# Tuning a minibinder against a Clostridium YhcH/YjgK/YiaL family protein

A valine on a surface strand of the target, a YhcH/YjgK/YiaL family protein from Clostridium, offers a small hydrophobic foothold in a site rich in lysines and glutamates. The starting design, a helical minibinder of 85 residues, covers it with its first two helices and the loop between them.

Target sequence: MIFGDINNLGDMEKSLPGPILKTINYLKNNDFLNMKAGVYEIEGNDIFAQVIDATTKEKNDAKPEVHKKYIDVQFSVEGKEKIGFARDTGNNKITEDLLDEKDIKFYENAENEIDLIMKPGNFAVLFPNDVHRPACSVGTPESIRKVIVKVNTALL

Starting binder: GASPITRSMARLLARAFIGLYGSYSEQELKNLIKATYENFVEDHPEELAKGDAKEFAATAKEMIENLEEPEDFDAFFDYVKEVAQ

Co-folded model of the target and the binder:
Amino acid sequence: MIFGDINNLGDMEKSLPGPILKTINYLKNNDFLNMKAGVYEIEGNDIFAQVIDATTKEKNDAKPEVHKKYIDVQFSVEGKEKIGFARDTGNNKITEDLLDEKDIKFYENAENEIDLIMKPGNFAVLFPNDVHRPACSVGTPESIRKVIVKVNTALL
Amino acid sequence: GASPITRSMARLLARAFIGLYGSYSEQELKNLIKATYENFVEDHPEELAKGDAKEFAATAKEMIENLEEPEDFDAFFDYVKEVAQ
Repeated sequence: MIFGDINNLGDMEKSLPGPILKTINYLKNNDFLNMKAGVYEIEGNDIFAQVIDATTKEKNDAKPEVHKKYIDVQFSVEGKEKIGFARDTGNNKITEDLLDEKDIKFYENAENEIDLIMKPGNFAVLFPNDVHRPACSVGTPESIRKVIVKVNTALL
Repeated sequence: GASPITRSMARLLARAFIGLYGSYSEQELKNLIKATYENFVEDHPEELAKGDAKEFAATAKEMIENLEEPEDFDAFFDYVKEVAQ
């Protein structure tokens, strides 16, 4: 997992893989507040962006998830979101396994979960072994806008 | 450089729909699916007017307009999964 701020990257850019750096540059160069929600292509199905309007919810109403084919680059545009993060231990109880069908697997809970506080300009790079519980409220439920860029692991 | 598109436009759009599956409400998901369809039609009007892509786009539009119950979403994702393969 990589956690950063596109307005203050510092030396982090030197350590980002090329496809991830391309994604960060895409995030810097677009005005997502004035874009329509939905999916936008960056590189066909290899890299694409999801502009999402959602309402945050209580942590117990969200489930931790992992992906296999794509890396998630999650970016906060507006509002505040809490994303639970854990390294995948292999010990978490699976509630639903849709990896082959939809590139997603859900757990009941994740061991050693910590909270990432997502504010506008923050991003999180979540690899296949990074468990994440998205769309959690920092306080009470609120409306957010976020971007999720999906990056095919085959590009690395 | 950009990876070449090696599959039909229908598969590209279908895979974009599948990528939206997640922890969102049905209304949020419906809004995302509809917006995604509209973005692709705006960006690829000629490609989505031909062959298998035209047939898929027409069927998807009809299904999107009728997304109301959980069963409608299940049917939609089953259909797009077949196209995405």

Nothing here is measured: the structures are computed, and every effect on binding is a judgment drawn from a structure prediction model's rating of the interface. All swaps are in the binder, and each variant is compared with the parent sequence, the best design up to that point.

1. With E28I and L32K, the design is predicted to bind far worse. In helix 2 of the parent sequence, Glu28 rests against target Ala54 and hydrogen-bonds to the backbone of target Thr55, while Leu32 covers target Ile52. The variant has no reliable placement, plausibly because isoleucine removes an acidic group and lysine brings charge to a hydrophobic contact.

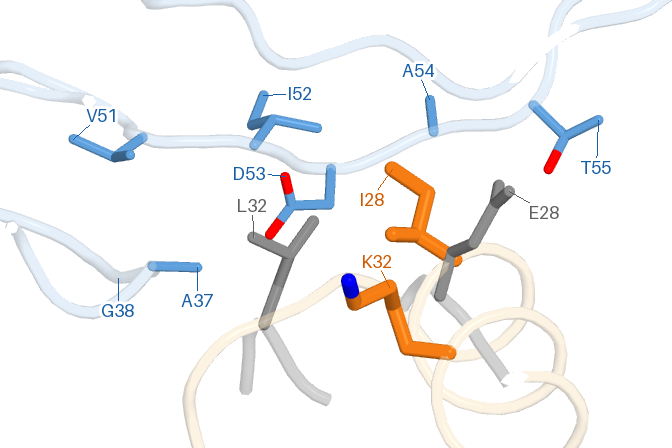
E28I and L32K near target Ile52, Ala54 and Thr55, with old side chains in gray, new ones in orange and target residues in blue. Throughout, dashed lines are the polar contacts of just the one model drawn; a bond that most other predictions lack is treated as absent in the text.

2. The pair F40L and H44W makes binding much less likely, by the model. Binder Phe40 lies over target Val39 and Glu41, and binder His44 hydrogen-bonds to that glutamate. After the swaps, the model cannot settle on a complex. Leucine may cover too little surface, or tryptophan may be too bulky to replace histidine.

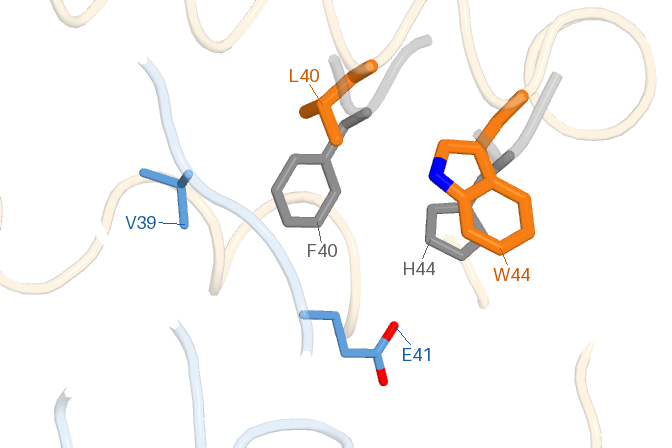
F40L and H44W beside target Val39 and Glu41.

3. A variant carrying S3K, R11S and K81R is predicted to bind much worse. Position 3 makes no lasting contact either way, Ser11 gives up Arg11's faint touch on target Asn45, and Arg81 meets target Glu101 as the lysine does. Elsewhere, binder Tyr24 leaves target Ala54 and binder Phe40 leaves target Glu41. Those losses may matter, but cannot be traced to one swap.

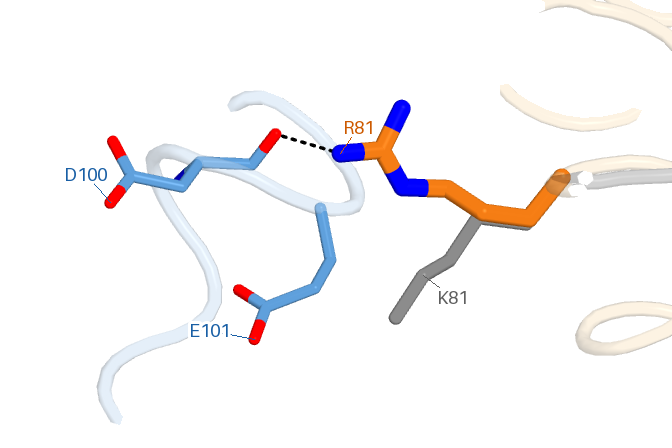
K81R beside target Asp100 and Glu101.

4. Combining A16R, F77W and K81R gives far worse predicted binding. In the parent sequence, Ala16 sits against target Val39, while Phe77 and Lys81 in helix 4 meet target Lys102 and Glu101, respectively. No dependable complex emerges for the variant. An arginine in space that fits a methyl group is a reasonable suspect, although all three swaps add bulk.

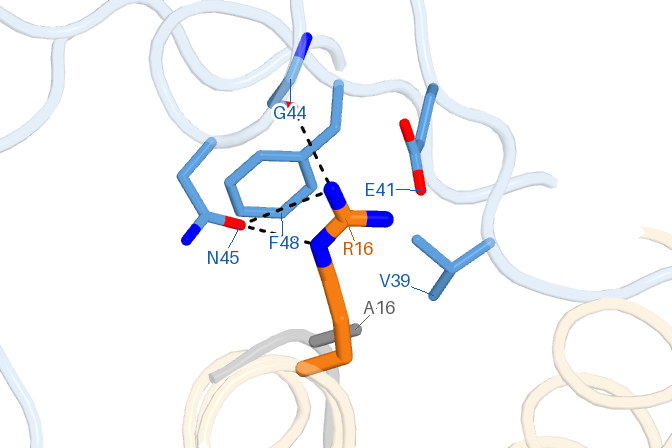
A16R among target Val39, Glu41, Asn45 and Phe48.

5. The swaps L12N and G19N leave the design less likely to bind, by the model. Binder Leu12 lies against target Gly44 and Asn45, whereas Asn12 only grazes target Glu41 and Asn45. Asn19 keeps the backbone hydrogen bond to target Gln50 and adds contact with target Phe48. In helix 2, Leu32 gains target Ala37, but Thr36 loses its bond to the backbone of target Val39, and binder Tyr24 and Phe40 also shed contacts. The losses appear to outweigh the gains.

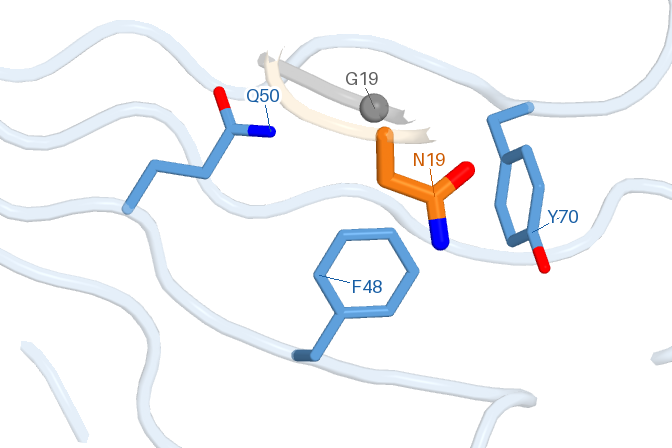
G19N with target Phe48, Gln50 and Tyr70.

6. When A16Q is paired with E28K, predicted binding is far worse. The model finds no convincing arrangement to replace the one with Ala16 on target Val39 and Glu28 on target Ala54 and Thr55. Glutamine may crowd the first spot, and lysine reverses the charge at the second.

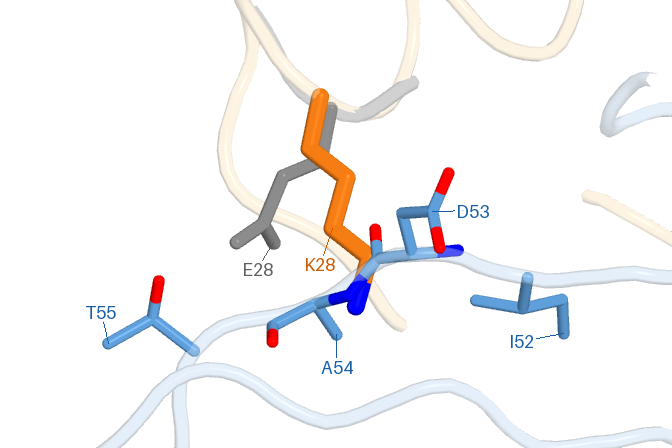
E28K near target Asp53, Ala54 and Thr55, with the variant overlaid on the earlier design's pose.

7. Together, G22E, E28K and E42Q are predicted to bind much worse. The binder's loop residue Gly22 just brushes target Ile104, and its Glu42 forms a salt bridge with target Lys36. The variant, which cannot be placed with confidence, gives up glycine's flexibility, the acid for that bridge and the acid at position 28. Any of these could contribute.

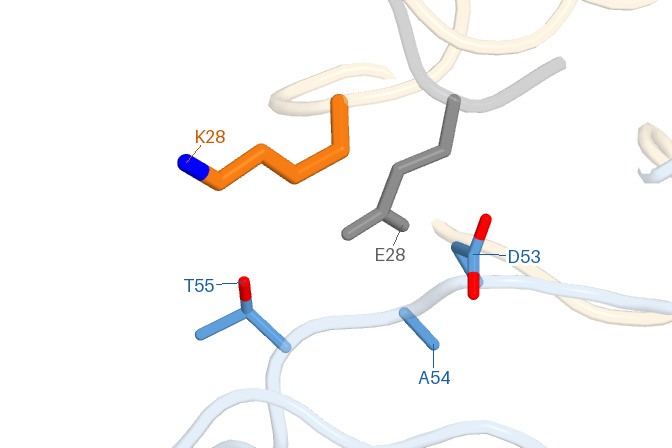
E28K beside target Asp53, Ala54 and Thr55.

8. The variant with G1M and E28K is far less likely to bind, by the model. Its position on the target is again uncertain. Because binder Gly1 has no stable contact to lose, this is the clearest suggestion that lysine suits position 28 poorly, though the methionine is not tested separately.

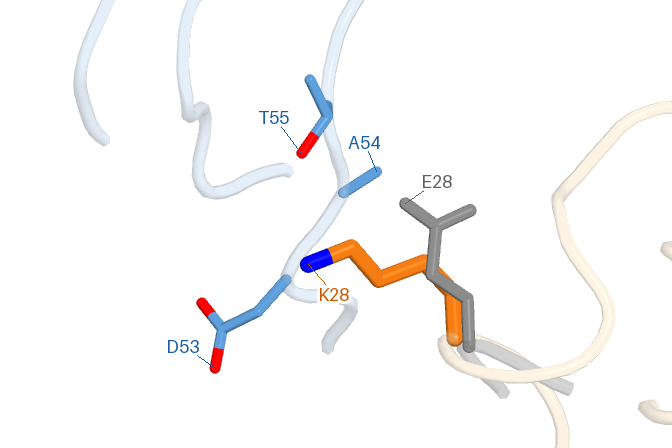
E28K with the target segment from Asp53 to Thr55.

9. With R15Q, I33L and E55D, the design is predicted to bind better and becomes the parent sequence. Arg15 in helix 1 touches target Asn45 but holds its positive charge close to target Lys69. Neutral Gln15 keeps the contact and adds a hydrogen bond to that asparagine. Positions 33 and 55 stay off the interface, and binder Tyr24 loses target Ala54. Less repulsion and the new bond probably help, although R15Q is not isolated.

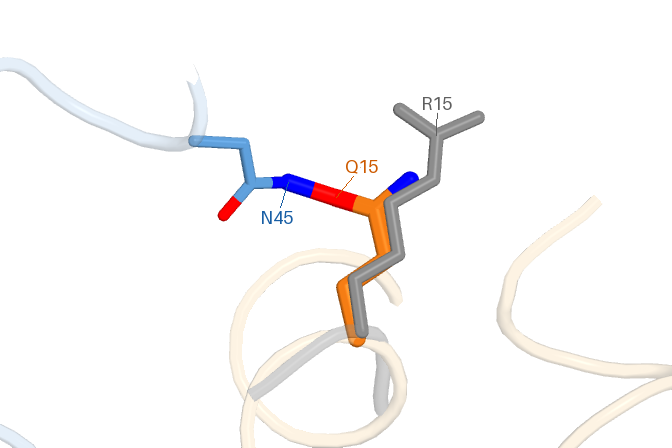
R15Q beside target Asn45.

10. Adding Q15N, A16V and L32E makes predicted binding far worse. No trustworthy complex remains to inspect. Asparagine shortens the side chain that reaches target Asn45, valine adds a branch against target Val39, and glutamate puts charge where leucine covers target Ile52. The two altered hydrophobic contacts are plausible causes.

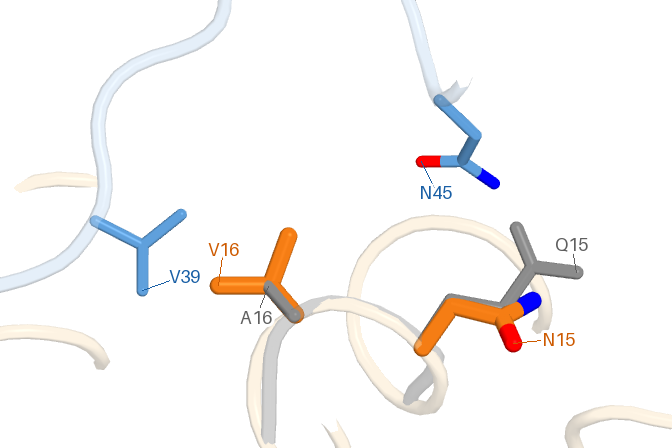
Q15N and A16V near target Val39 and Asn45, with the variant overlaid on the earlier design's pose.

11. G22T with E28V yields a variant much less likely to bind, by the model. In the parent sequence, Gly22 skims target Ile104 and Phe106, and Glu28 bonds to the backbone of target Thr55. The variant finds no definite seat. Threonine may restrict the loop, while valine removes the acid and is a poorer helix former.

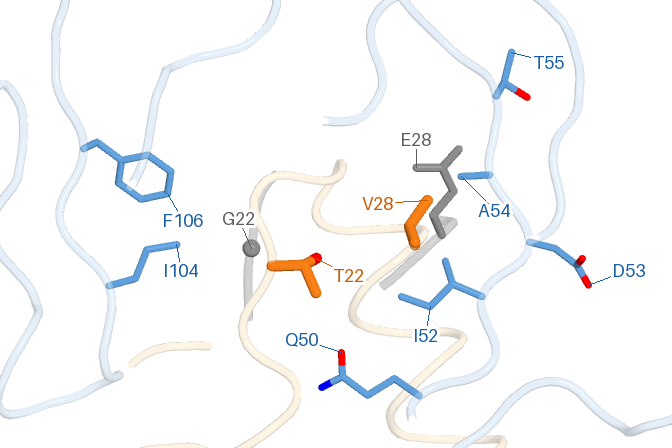
E28V and G22T with target Ala54, Thr55, Ile104 and Phe106.

12. For L32V and N39F, the prediction is far worse binding. Binder Asn39 hydrogen-bonds to the backbone of target Ala37 and leans on target Tyr40. A phenyl ring may be too large there, and valine at position 32 may fall short of target Ile52. Without a reliable structure for the variant, both ideas remain inferences.

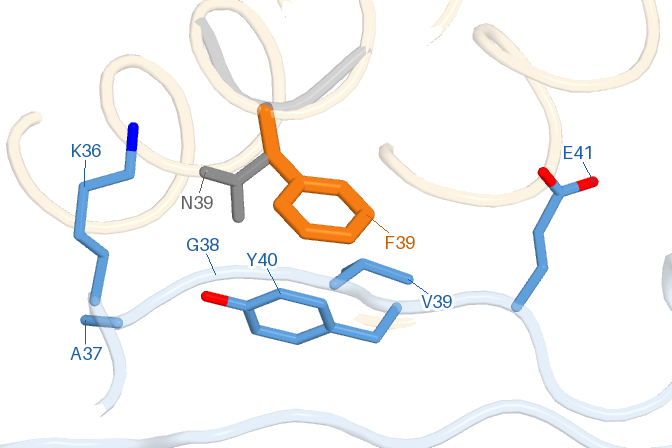
N39F near target Lys36, Ala37 and Tyr40, with the variant overlaid on the earlier design's pose.

13. A variant with G19K, E28D and N39H is predicted to bind about as well as the parent sequence, which is kept. Lys19 reaches into a polar pocket, forming salt bridges with target Glu65 and Asp72 and hydrogen bonds with target His67 and His132. Asp28 and His39 still touch target Ala54 and Tyr40, respectively, but lose their bonds to the target backbone. The binder shifts, so its Arg11 pairs with target Glu41 while its Ala16 and Ile18 leave target Val39 and Lys102. Gains and losses seem to cancel.

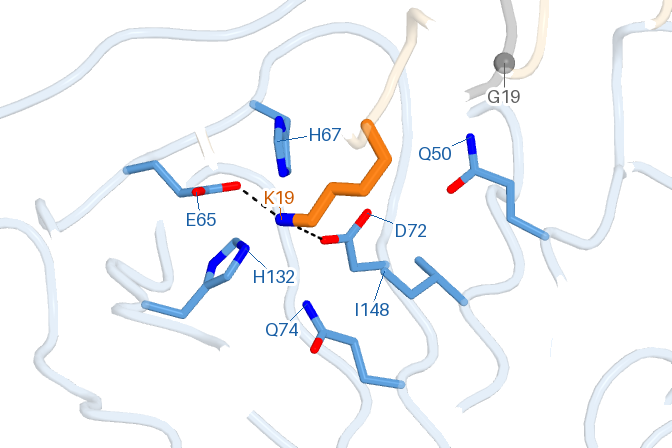
G19K among target Glu65, His67, Asp72 and His132, with the old binder overlaid on the new pose.

14. After E28L and F40K, binding is far less likely, by the model. Leucine removes the acid beside target Ala54 and Thr55, and lysine replaces the ring resting on target Glu41. Lysine could in principle pair with that glutamate, but no credible complex appears. Among the replacements for binder Glu28, only aspartate occurs in a variant that holds its ground, which suggests that negative charge matters there.

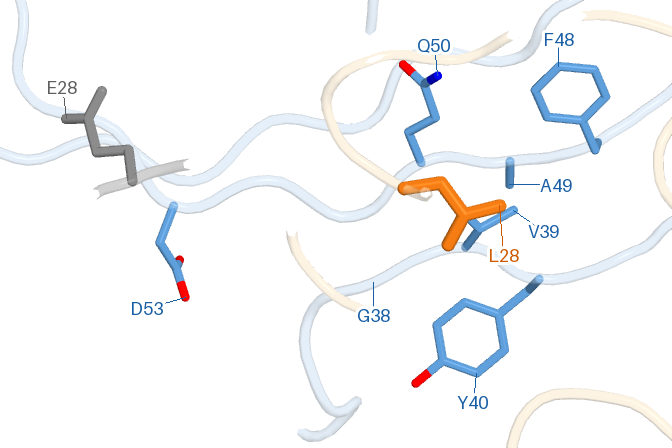
E28L with target Val39, Phe48, Gln50 and Asp53, with the variant overlaid on the earlier design's pose.

15. With E26L and K54E, the design is predicted to bind far better, and both swaps enter the parent sequence. Neither position, in helices 2 and 3, holds a steady contact before or after. Instead the binder moves: Arg11 forms a salt bridge with target Glu41 and meets target Asn45, and Leu12 settles on target Val39. Binder Ala16 leaves that valine, Gln15 stops resting on target Asn45, and Gly19 loses its backbone bond to target Gln50. The swaps may act through the binder's own fold, but the contacts do not show how.

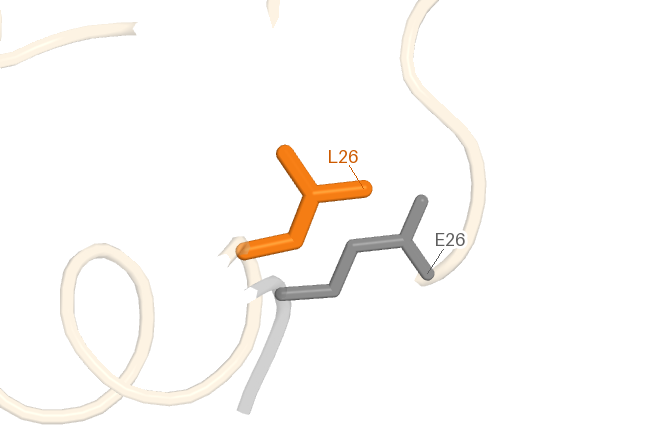
E26L, with no target residue near enough to be drawn.

16. Introducing Q15F, T59D and F77Y leaves predicted binding essentially unchanged, so the parent sequence stands. Binder Gln15 now lies among target Val39, Glu41 and Phe48, hydrogen-bonding to target Glu41 and Asn45. Phe15 fills much the same space without those bonds and retains the backbone bond to target Gln50. Tyr77 adds a hydrogen bond to the backbone of target Glu101, binder Gly19 gains one to target Lys150, and position 59 stays clear. The exchange appears roughly even.

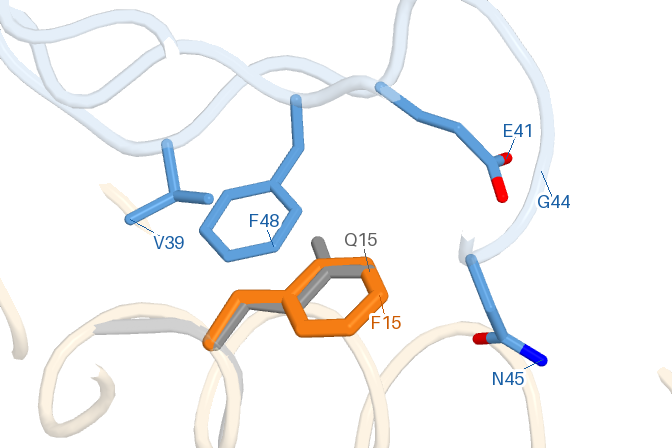
Q15F among target Val39, Glu41, Asn45 and Phe48.

17. The Q15N and E47D variant is about as likely to bind as the parent sequence, by the model, and is not carried forward. Asn15 loses target Val39 and Glu41 but keeps its links to target Asn45, Phe48 and Gln50. Loop position 47 has no lasting contact. This tolerance points toward A16V or L32E as the trouble in variant 10, although the pose has since changed.

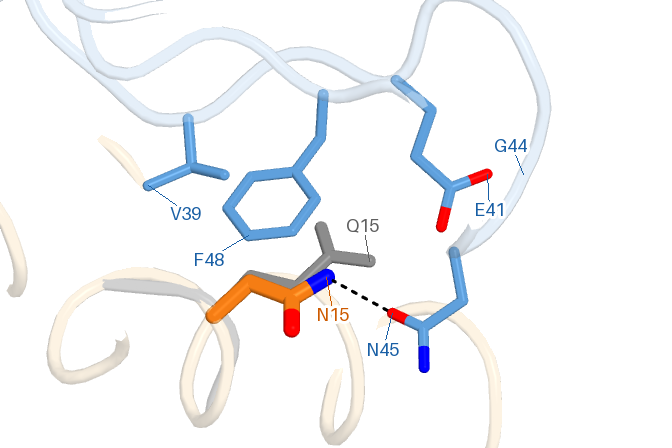
Q15N among target Val39, Glu41, Asn45 and Phe48.

18. N39L and E42R make little difference to predicted binding, and neither is retained. Leu39 lies against target Lys36 and Tyr40 without asparagine's hydrogen bonds. Arg42 replaces the salt bridge to target Lys36 with a nearby like charge. The contacts would suggest a penalty, so these polar interactions may contribute little, perhaps because water competes for them.

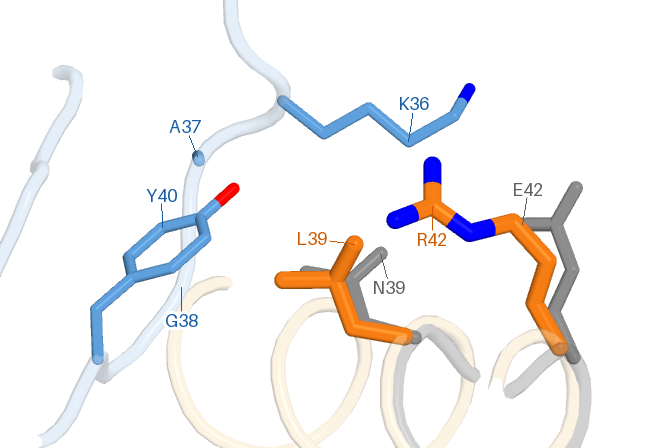
N39L and E42R near target Lys36, Ala37 and Tyr40.

The best design overall is variant 15, which carries R15Q, E26L, I33L, K54E and E55D and is predicted to bind far better than the starting binder.

Final binder: GASPITRSMARLLAQAFIGLYGSYSLQELKNLLKATYENFVEDHPEELAKGDAEDFAATAKEMIENLEEPEDFDAFFDYVKEVAQ

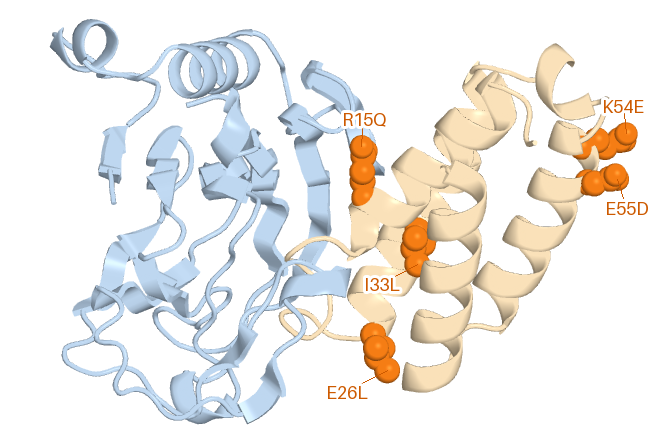
The whole final complex, with the target in pale blue, the binder in pale orange and side chains that differ from the start as orange spheres.

The predictions favor a binder that covers the target's exposed strands with mostly hydrophobic side chains: Leu12, Leu32 and Thr36 around target Val39, Ile18 on target Phe48, and Leu20 and Tyr24 on target Ile52. Complementary charges surround this patch, with binder Arg11 facing target Glu41, Asp74 facing target Lys102 and Lys81 facing target Glu101. Position 15 appears to suit a neutral residue, whether amide or aromatic, and position 28 an acidic one. In the final pose, positions 39 and 42 seem more forgiving.

The predictions disfavor lysine or hydrophobic residues at binder position 28, charged or shorter ones at 32, larger ones at 16, and replacement of Gly22 or Phe40. Each warning rests on combined swaps made before the binder shifts to its final pose. Positions away from the interface also deserve attention, since the largest predicted gain comes with binder Leu26 and Glu54, neither of which steadily touches the target.